The target is HypA, a bacterial hydrogenase maturation factor that helps deliver nickel to [NiFe] hydrogenases. The site spans a helix near its N-terminus, the following loop and the C-terminal strand.

Target sequence: MHELGIVVHITKTLKGIAEENQLKEIASVSLELGEVSGIIPEILTDCWNYYRKKFPLIEEAELKFETLPAVTYCEDCDKTYPTVQYGKQCPNCGSGHTYLIAGNECNIKEIEAC

The binder is a 122-residue nanobody, starting from: QVQLVETGGGLVQAGGSLRLSCAASGNATIFDDMGWYRQAPGKQRELVAAISSDGETDYADSVQGRFTISRDNAKNAVYLQMNSLTPEDTAVYFCNASIYDWHYDPASIRYWGQGTQVTVSS

Predicted structure:
Amino acid sequence: MHELGIVVHITKTLKGIAEENQLKEIASVSLELGEVSGIIPEILTDCWNYYRKKFPLIEEAELKFETLPAVTYCEDCDKTYPTVQYGKQCPNCGSGHTYLIAGNECNIKEIEAC
Amino acid sequence: QVQLVETGGGLVQAGGSLRLSCAASGNATIFDDMGWYRQAPGKQRELVAAISSDGETDYADSVQGRFTISRDNAKNAVYLQMNSLTPEDTAVYFCNASIYDWHYDPASIRYWGQGTQVTVSS
């Protein structure tokens, strides 16, 4: 399952942070998720709630989310536009020569130590 | 593990002043950001004031001009001078500090104190 693999990766990163900063317990983990990342917060939370119980460091940790907007760049008119509203076709000039520049993120933004 | 300990809360008459102090234990590293949040009964925790390691400050509109935040990096401490207090300033005040972990691009680690009660009577 894609979301479980993400949770495993996040947990490895948190263990590294905890070792470097002498943390014993994490109260929360805040993620930045791009709106076109394909990550479903509800499913990720279910995987997190299952997986976190295996590790004292994150056993009580709440998973939090911030959605980042998706932005597409048009190569023909040198402008950006909101991806979800217009997709691959630039609303300014009609070009299909466009690509995503933001909205595919899955990052740890912040953790709360307790 | 780092602990933040607040002192200086209490009961004060409207128009009075209080000085809150918060010191970090167990960590020699200077925090990137330090600050104060408050939570009144039935409300969400809100930012009161923040200060960077370079001394740049940010204040909530409701306290601008009445409260002054400062820090002492040598003591790993942050202070909040609260003047012209009103009953609407009554809340639990929480010390807050954060540090970047540069190995992890950069994830922020945020620490909270236990809180100290400030009560302003009319």

Numbering is sequential along each chain, with no antibody scheme. All structures and binding effects here are computed, and none is measured. The starting design is the first lead, and each new design edits the current lead and is compared with it.

## Design 1: D101E, S108E

With D101E and S108E in CDR3, the design ranks worse. In the current lead, binder Asp101 hydrogen-bonds to target Asn21 while sitting near the like-charged target Glu20. Binder Ser108 pairs its backbone with target Lys109 and Ile111 and rests against target Glu110. The edited binder has no reliable pose. Placing glutamates beside target glutamates may cause repulsion, though neither edit is tested alone.

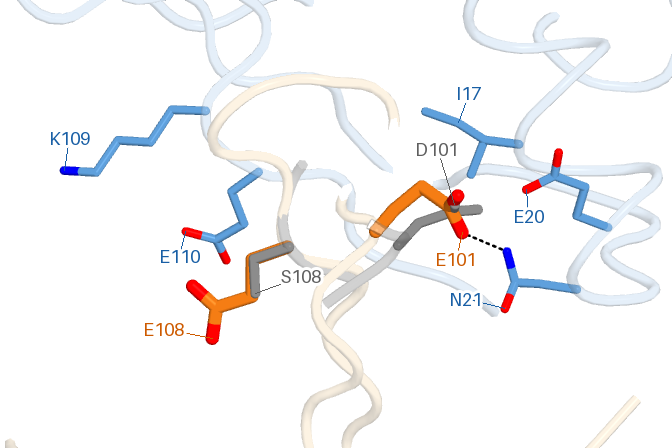
S108E and D101E near target Glu20, Asn21 and Glu110, with old side chains gray, new ones orange and target residues blue. Dashes in these pictures mark polar contacts in a single prediction; some don't hold up in repeat predictions, and the text doesn't count them.

## Design 2: D101H, H103K, S108H, Y111V

Predicted binding is weaker after D101H, H103K, S108H and Y111V. Besides changing binder positions 101 and 108, these edits replace binder His103, which hydrogen-bonds to target Glu20, and Tyr111, which lies against target Leu23 and Ala113. No dependable pose emerges, so the cause cannot be traced among the four.

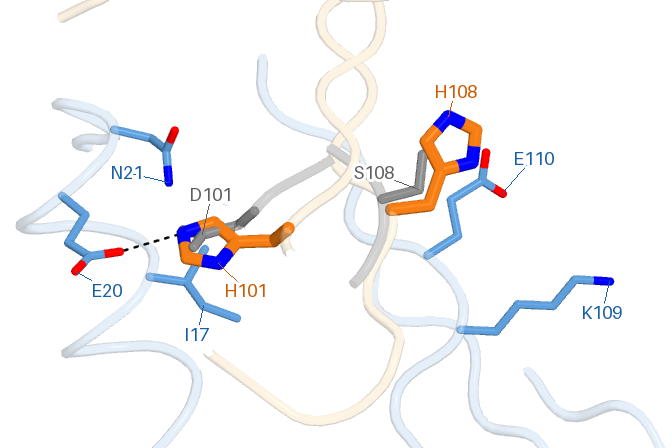
S108H and D101H with target Glu20, Asn21, Lys109 and Glu110.

## Design 3: I99Q

The single CDR3 edit I99Q is inferior by the score. Binder Ile99 makes no lasting contact with the target, and the Gln99 version cannot be placed with confidence. The contacts do not explain this result.

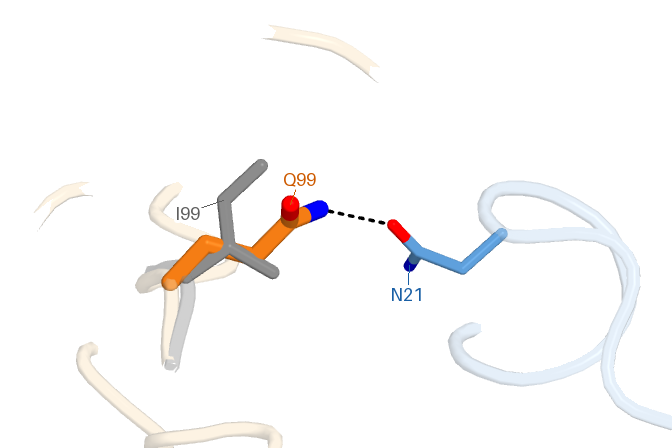
I99Q beside target Asn21.

## Design 4: R110F

R110F ranks worse. Binder Arg110 forms a salt bridge with target Glu110, and its backbone hydrogen-bonds to target Ile111 and Ala113. With phenylalanine, the pose becomes uncertain. An aromatic ring cannot supply the charge pairing, which probably matters on this acidic strand.

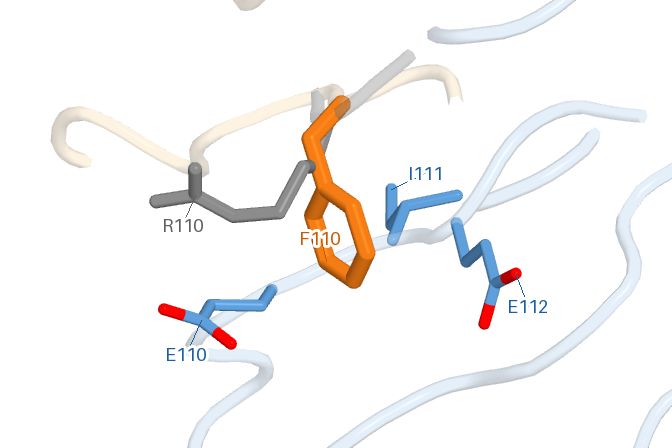
R110F with target Glu110, Ile111 and Glu112.

## Design 5: A107V

A107V makes predicted binding far stronger. Binder Ala107 only grazes target Ile17, Ile108 and Lys109, whereas valine packs against target Ile17, Ile108 and Glu110. Its two extra methyl groups appear to fill a hydrophobic gap between helix and strand. Binder Ser108 also gains a hydrogen bond to target Glu110, while binder Tyr104 loses contact with target Gly16. This design becomes the current lead.

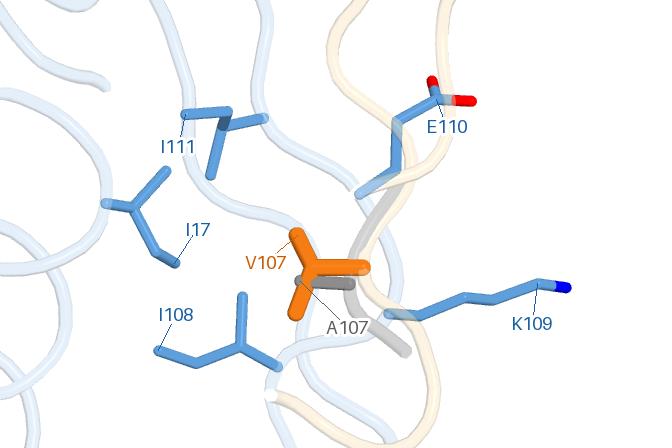
A107V among target Ile17, Ile108, Lys109 and Glu110.

## Design 6: I99R, H103R, Y104F, S108V

Together, I99R, H103R, Y104F and S108V rank better. On the binder, Arg99 reaches target Asn21 with a hydrogen bond that isoleucine cannot make. Arg103 still lies against target Glu20, but hydrogen-bonds to the backbone of target Gly16 instead. Binder Asp101 is no longer close to that glutamate's charge.

Binder Phe104 keeps tyrosine's contacts with target Thr13 and Ile17 but drops Glu20. Binder Val108 preserves the backbone pairing while giving up serine's hydrogen bond to target Glu110. Added positive charge plausibly suits this acidic site, but no single edit can take the credit. All four carry forward.

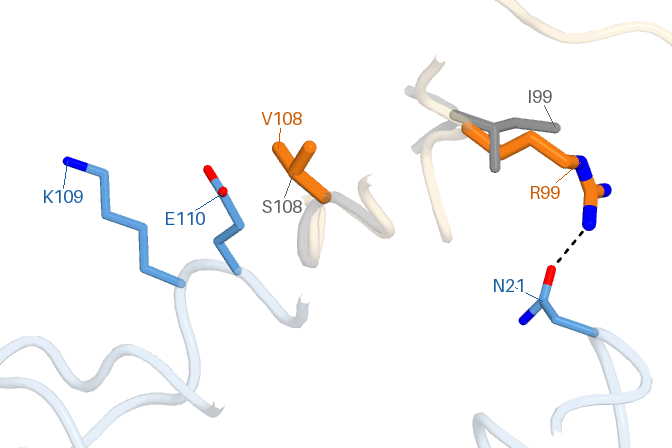
S108V and I99R with target Asn21, Lys109 and Glu110.

## Design 7: S53V, D101L

S53V in CDR2 and D101L in CDR3 leave predicted binding about the same. Binder position 53 stays out of contact, and position 101 trades a hydrogen bond to target Asn21 for packing on target Ile17. Binder Arg103 swaps packing against target Glu20 for a salt bridge, and the framework's Gln1 loses hydrogen bonds to the backbone of target Lys24 and Glu25. Gains and losses may cancel, and the current lead stays.

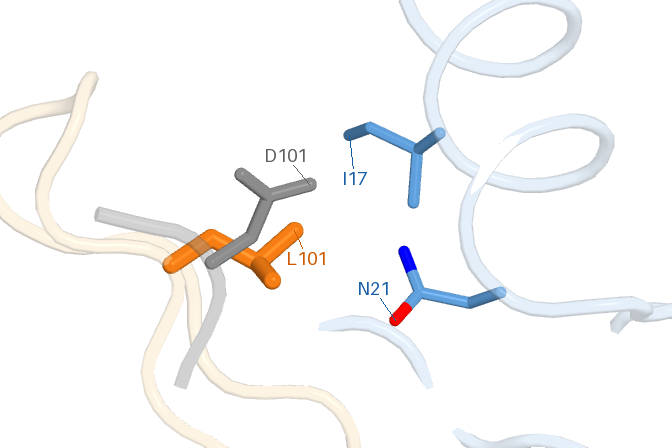
D101L next to target Ile17 and Asn21.

## Design 8: R103K, P106E

The pair R103K and P106E is inferior by the score. Binder Lys103 still touches target Glu20 but lacks arginine's hydrogen bond to the target Gly16 backbone. Binder Glu106, like the proline, just brushes target Lys109. Elsewhere, binder Asp101 is again near target Glu20, binder Phe104 shifts from target Thr13 to Gly16 and Glu20, and binder Ile109 leaves target Leu23. The lost hydrogen bond and added negative charge could both contribute.

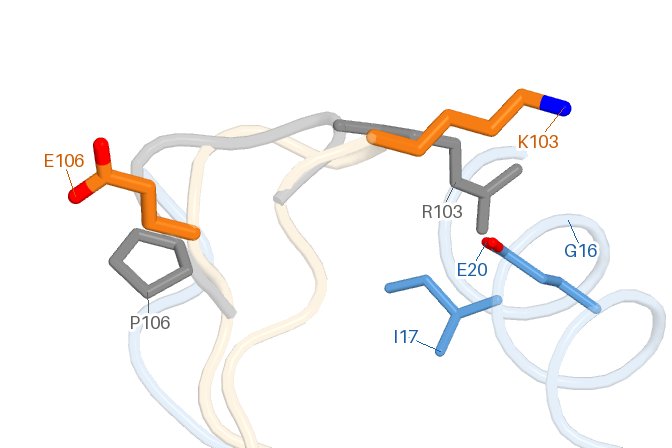
R103K and P106E, shown with target Gly16, Ile17 and Glu20.

## Design 9: R99S, F104T

Predicted binding is far weaker with R99S and F104T. Binder Arg99's hydrogen bond to target Asn21 disappears, as does binder Phe104's packing on target Thr13 and Ile17. Both replacements seem too short to reach. Binder Arg103 gains a salt bridge to target Glu20, but binder Asp101 also ends up near that negative charge.

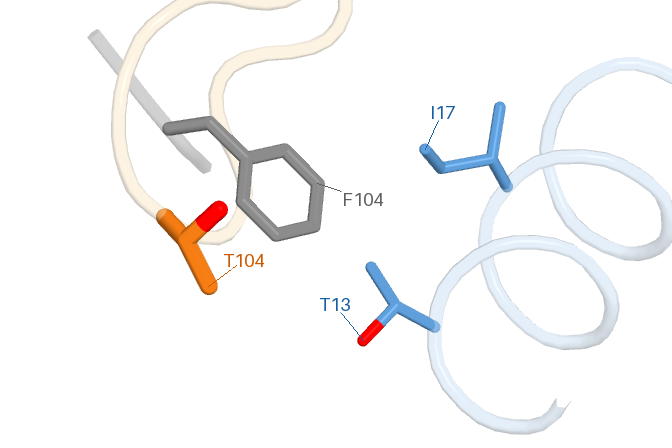
F104T opposite target Thr13 and Ile17.

## Design 10: Y100R, P106G

The design carrying Y100R and P106G is superior by the score. Neither new residue has a steady target contact, and the old pair offered only binder Pro106's light touch on target Lys109. The changes show up at neighbours: binder Arg103 forms a salt bridge with target Glu20, and binder Phe104 moves from target Thr13 onto Gly16 and Glu20.

A more flexible, more positive loop may settle better on the helix. However, each of these shifts also appears in a design that ranks worse, so they are at most a partial explanation. Both edits join the current lead.

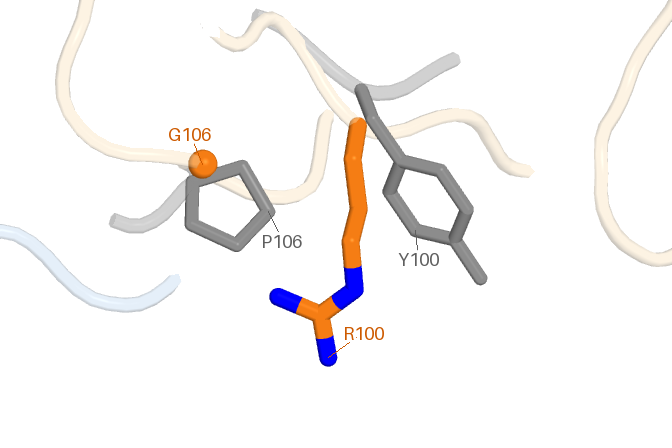
P106G and Y100R, with no target residue near enough to be drawn.

## Design 11: R103K, V107Q

Combining R103K with V107Q ranks far worse. Binder Lys103 loses the salt bridge to target Glu20, and binder Asp101 again sits near that glutamate. Of valine's partners, binder Gln107 keeps target Ile108 but loses Ile17 and Glu110. A polar amide probably fits this hydrophobic gap poorly, though the two effects cannot be separated.

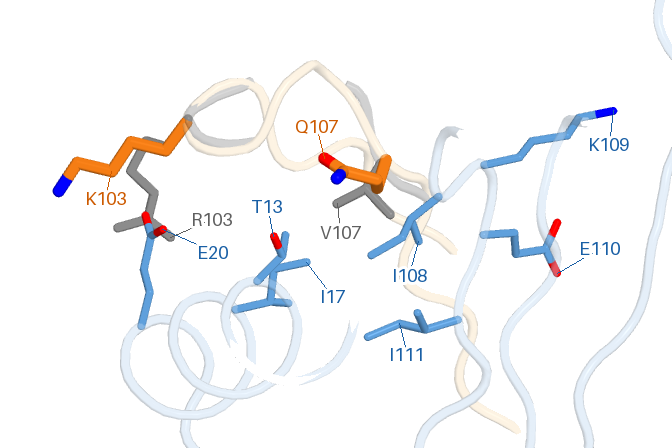
V107Q and R103K with target Ile17, Glu20, Ile108 and Glu110.

## Design 12: I109V

I109V ranks about level with the current lead. Binder Ile109 touches target Ile17, Asn21 and Ile111, while the shorter valine reaches only target Ile111. That remaining hydrophobic contact appears sufficient. The lead keeps its isoleucine.

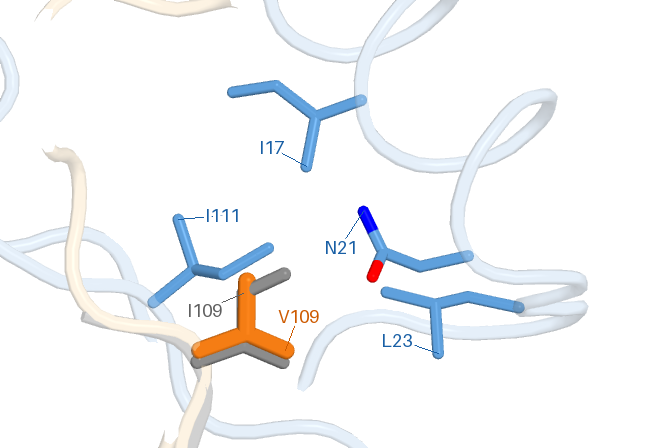
I109V with target Ile17, Asn21, Leu23 and Ile111.

## Design 13: R99K, F104P

R99K and F104P give far weaker predicted binding. Binder Lys99 retains the hydrogen bond to target Asn21, but binder Pro104 loses all of phenylalanine's packing on target Gly16, Ile17 and Glu20. Binder Arg103 also stops packing against that glutamate. The contacts point toward the missing ring, though proline may also distort the loop and lysine is not tested alone.

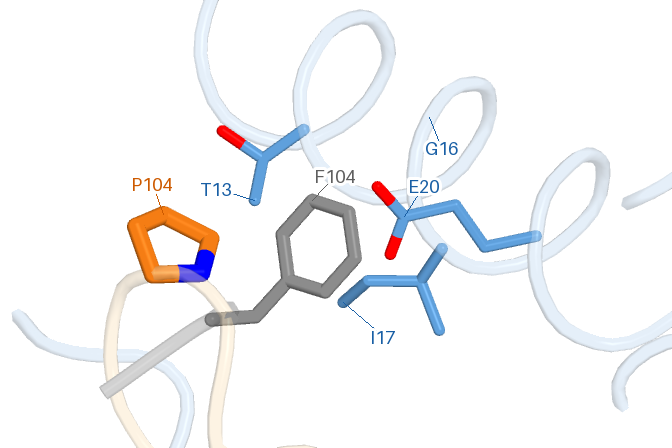
F104P facing target Thr13, Gly16, Ile17 and Glu20.

## Design 14: V108L, I109G, R110L, Y111H

With V108L, I109G, R110L and Y111H, the design is far inferior by the score. In the current lead, this binder stretch pairs with the target's C-terminal strand. The edited binder adopts a different pose: its Leu108 skims target Gly38, its Leu110 lies against target Ile40, Glu42 and Ile43, and its Gly109 and His111 make no lasting contact. Backbone pairing probably needs support from the side chains along it.

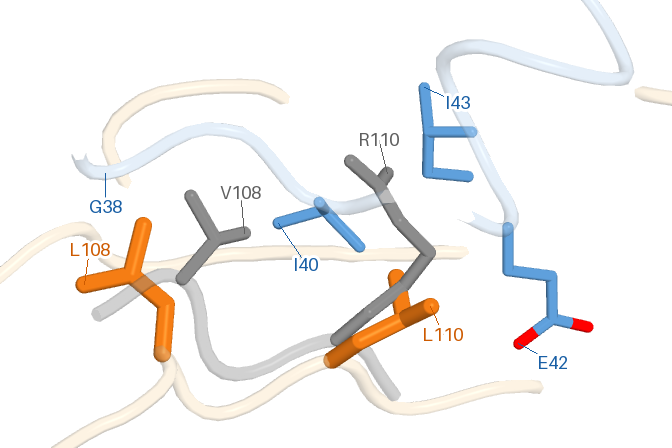
R110L and V108L near target Gly38, Ile40, Glu42 and Ile43, with the old binder laid onto the new pose.

## Design 15: F104K

On its own, F104K weakens predicted binding. Binder Lys104 still touches target Gly16 and Ile17 but loses Glu20, and binder Asp101 comes near that glutamate. A thin, flexible chain likely covers the helix less well than a flat ring, so positive charge does not help everywhere.

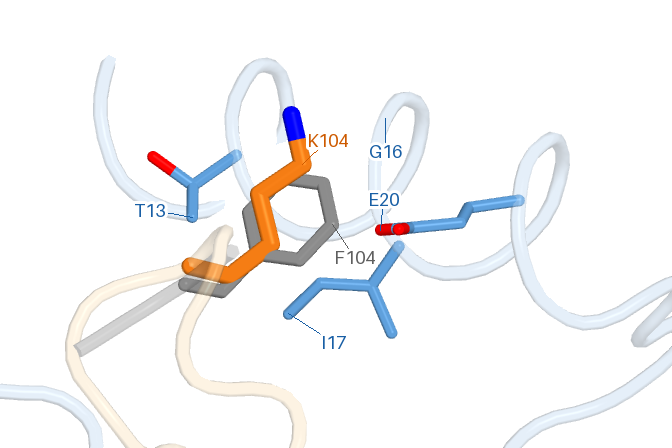
F104K against target Gly16, Ile17 and Glu20.

## Design 16: V107W, R110M

V107W plus R110M ranks far worse. The edits replace binder Val107, tucked against target Ile17 and Ile108, and binder Arg110, which forms a salt bridge with target Glu110 and packs on target Glu112. No trustworthy pose results. Tryptophan may be too bulky for the gap and methionine cannot pair charges, so either could be responsible.

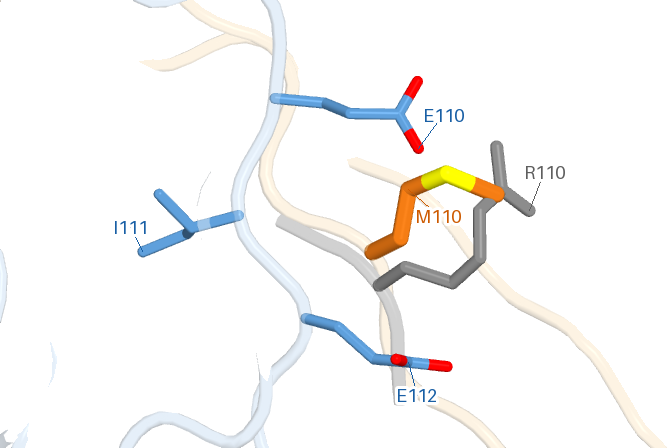
R110M with target Glu110, Ile111 and Glu112.

## Design 17: F104L, Y111N

After F104L and Y111N, predicted binding is far weaker. Binder Leu104 keeps only target Ile17, and binder Asn111 scarcely reaches target Leu23 and Ala113, where tyrosine packs. Binder Arg103 and Val107 lose packing too, and new framework contacts from Gln1 and Trp112 apparently cannot compensate. Removing both rings probably loosens the two ends of the interface.

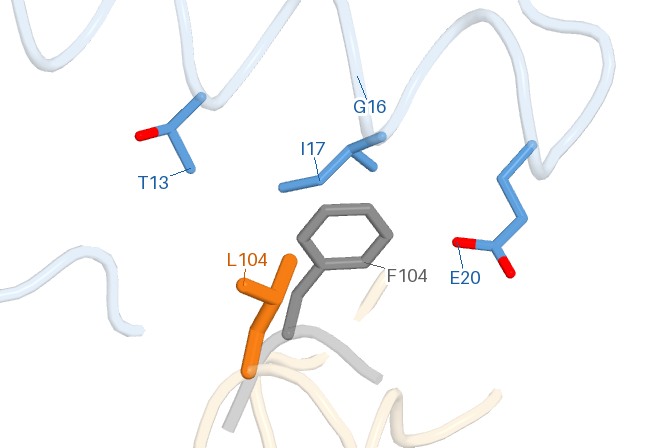
F104L beside target Gly16, Ile17 and Glu20.

## What the predictions favor

Design 10 is the best overall, with a confidently modelled interface and far stronger predicted binding than the start. It carries I99R, Y100R, H103R, Y104F, P106G, A107V and S108V.

Final sequence: QVQLVETGGGLVQAGGSLRLSCAASGNATIFDDMGWYRQAPGKQRELVAAISSDGETDYADSVQGRFTISRDNAKNAVYLQMNSLTPEDTAVYFCNASRRDWRFDGVVIRYWGQGTQVTVSS

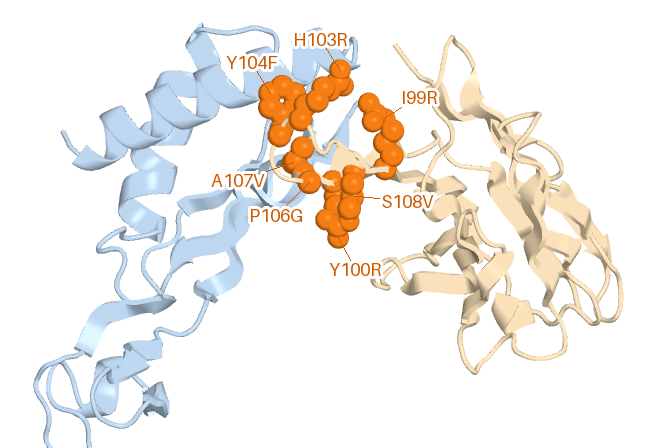
The final complex, with the target pale blue, the binder pale orange and side chains that differ from the start as orange spheres.

Along the target's strand, the predictions favor backbone pairing through binder positions 108 and 110, with arginine at 110 meeting target Glu110. Binder position 107 wants a compact hydrophobic side chain against target Ile17 and Ile108, and valine there is the clearest single gain. Binder position 109 accepts isoleucine or valine against target Ile111, and tyrosine at binder position 111 covers target Leu23 and Ala113.

On the helix, they favor an aromatic ring at binder position 104, arginine at 103 facing target Glu20, and a long hydrogen-bond donor at 99 reaching target Asn21. The evidence for 99, 103 and 111 comes mostly from combined edits.

They suggest avoiding extra acidic residues near the target's glutamates, polar or very bulky side chains at binder position 107, uncharged replacements for binder Arg110, and loss of the rings at binder positions 104 and 111.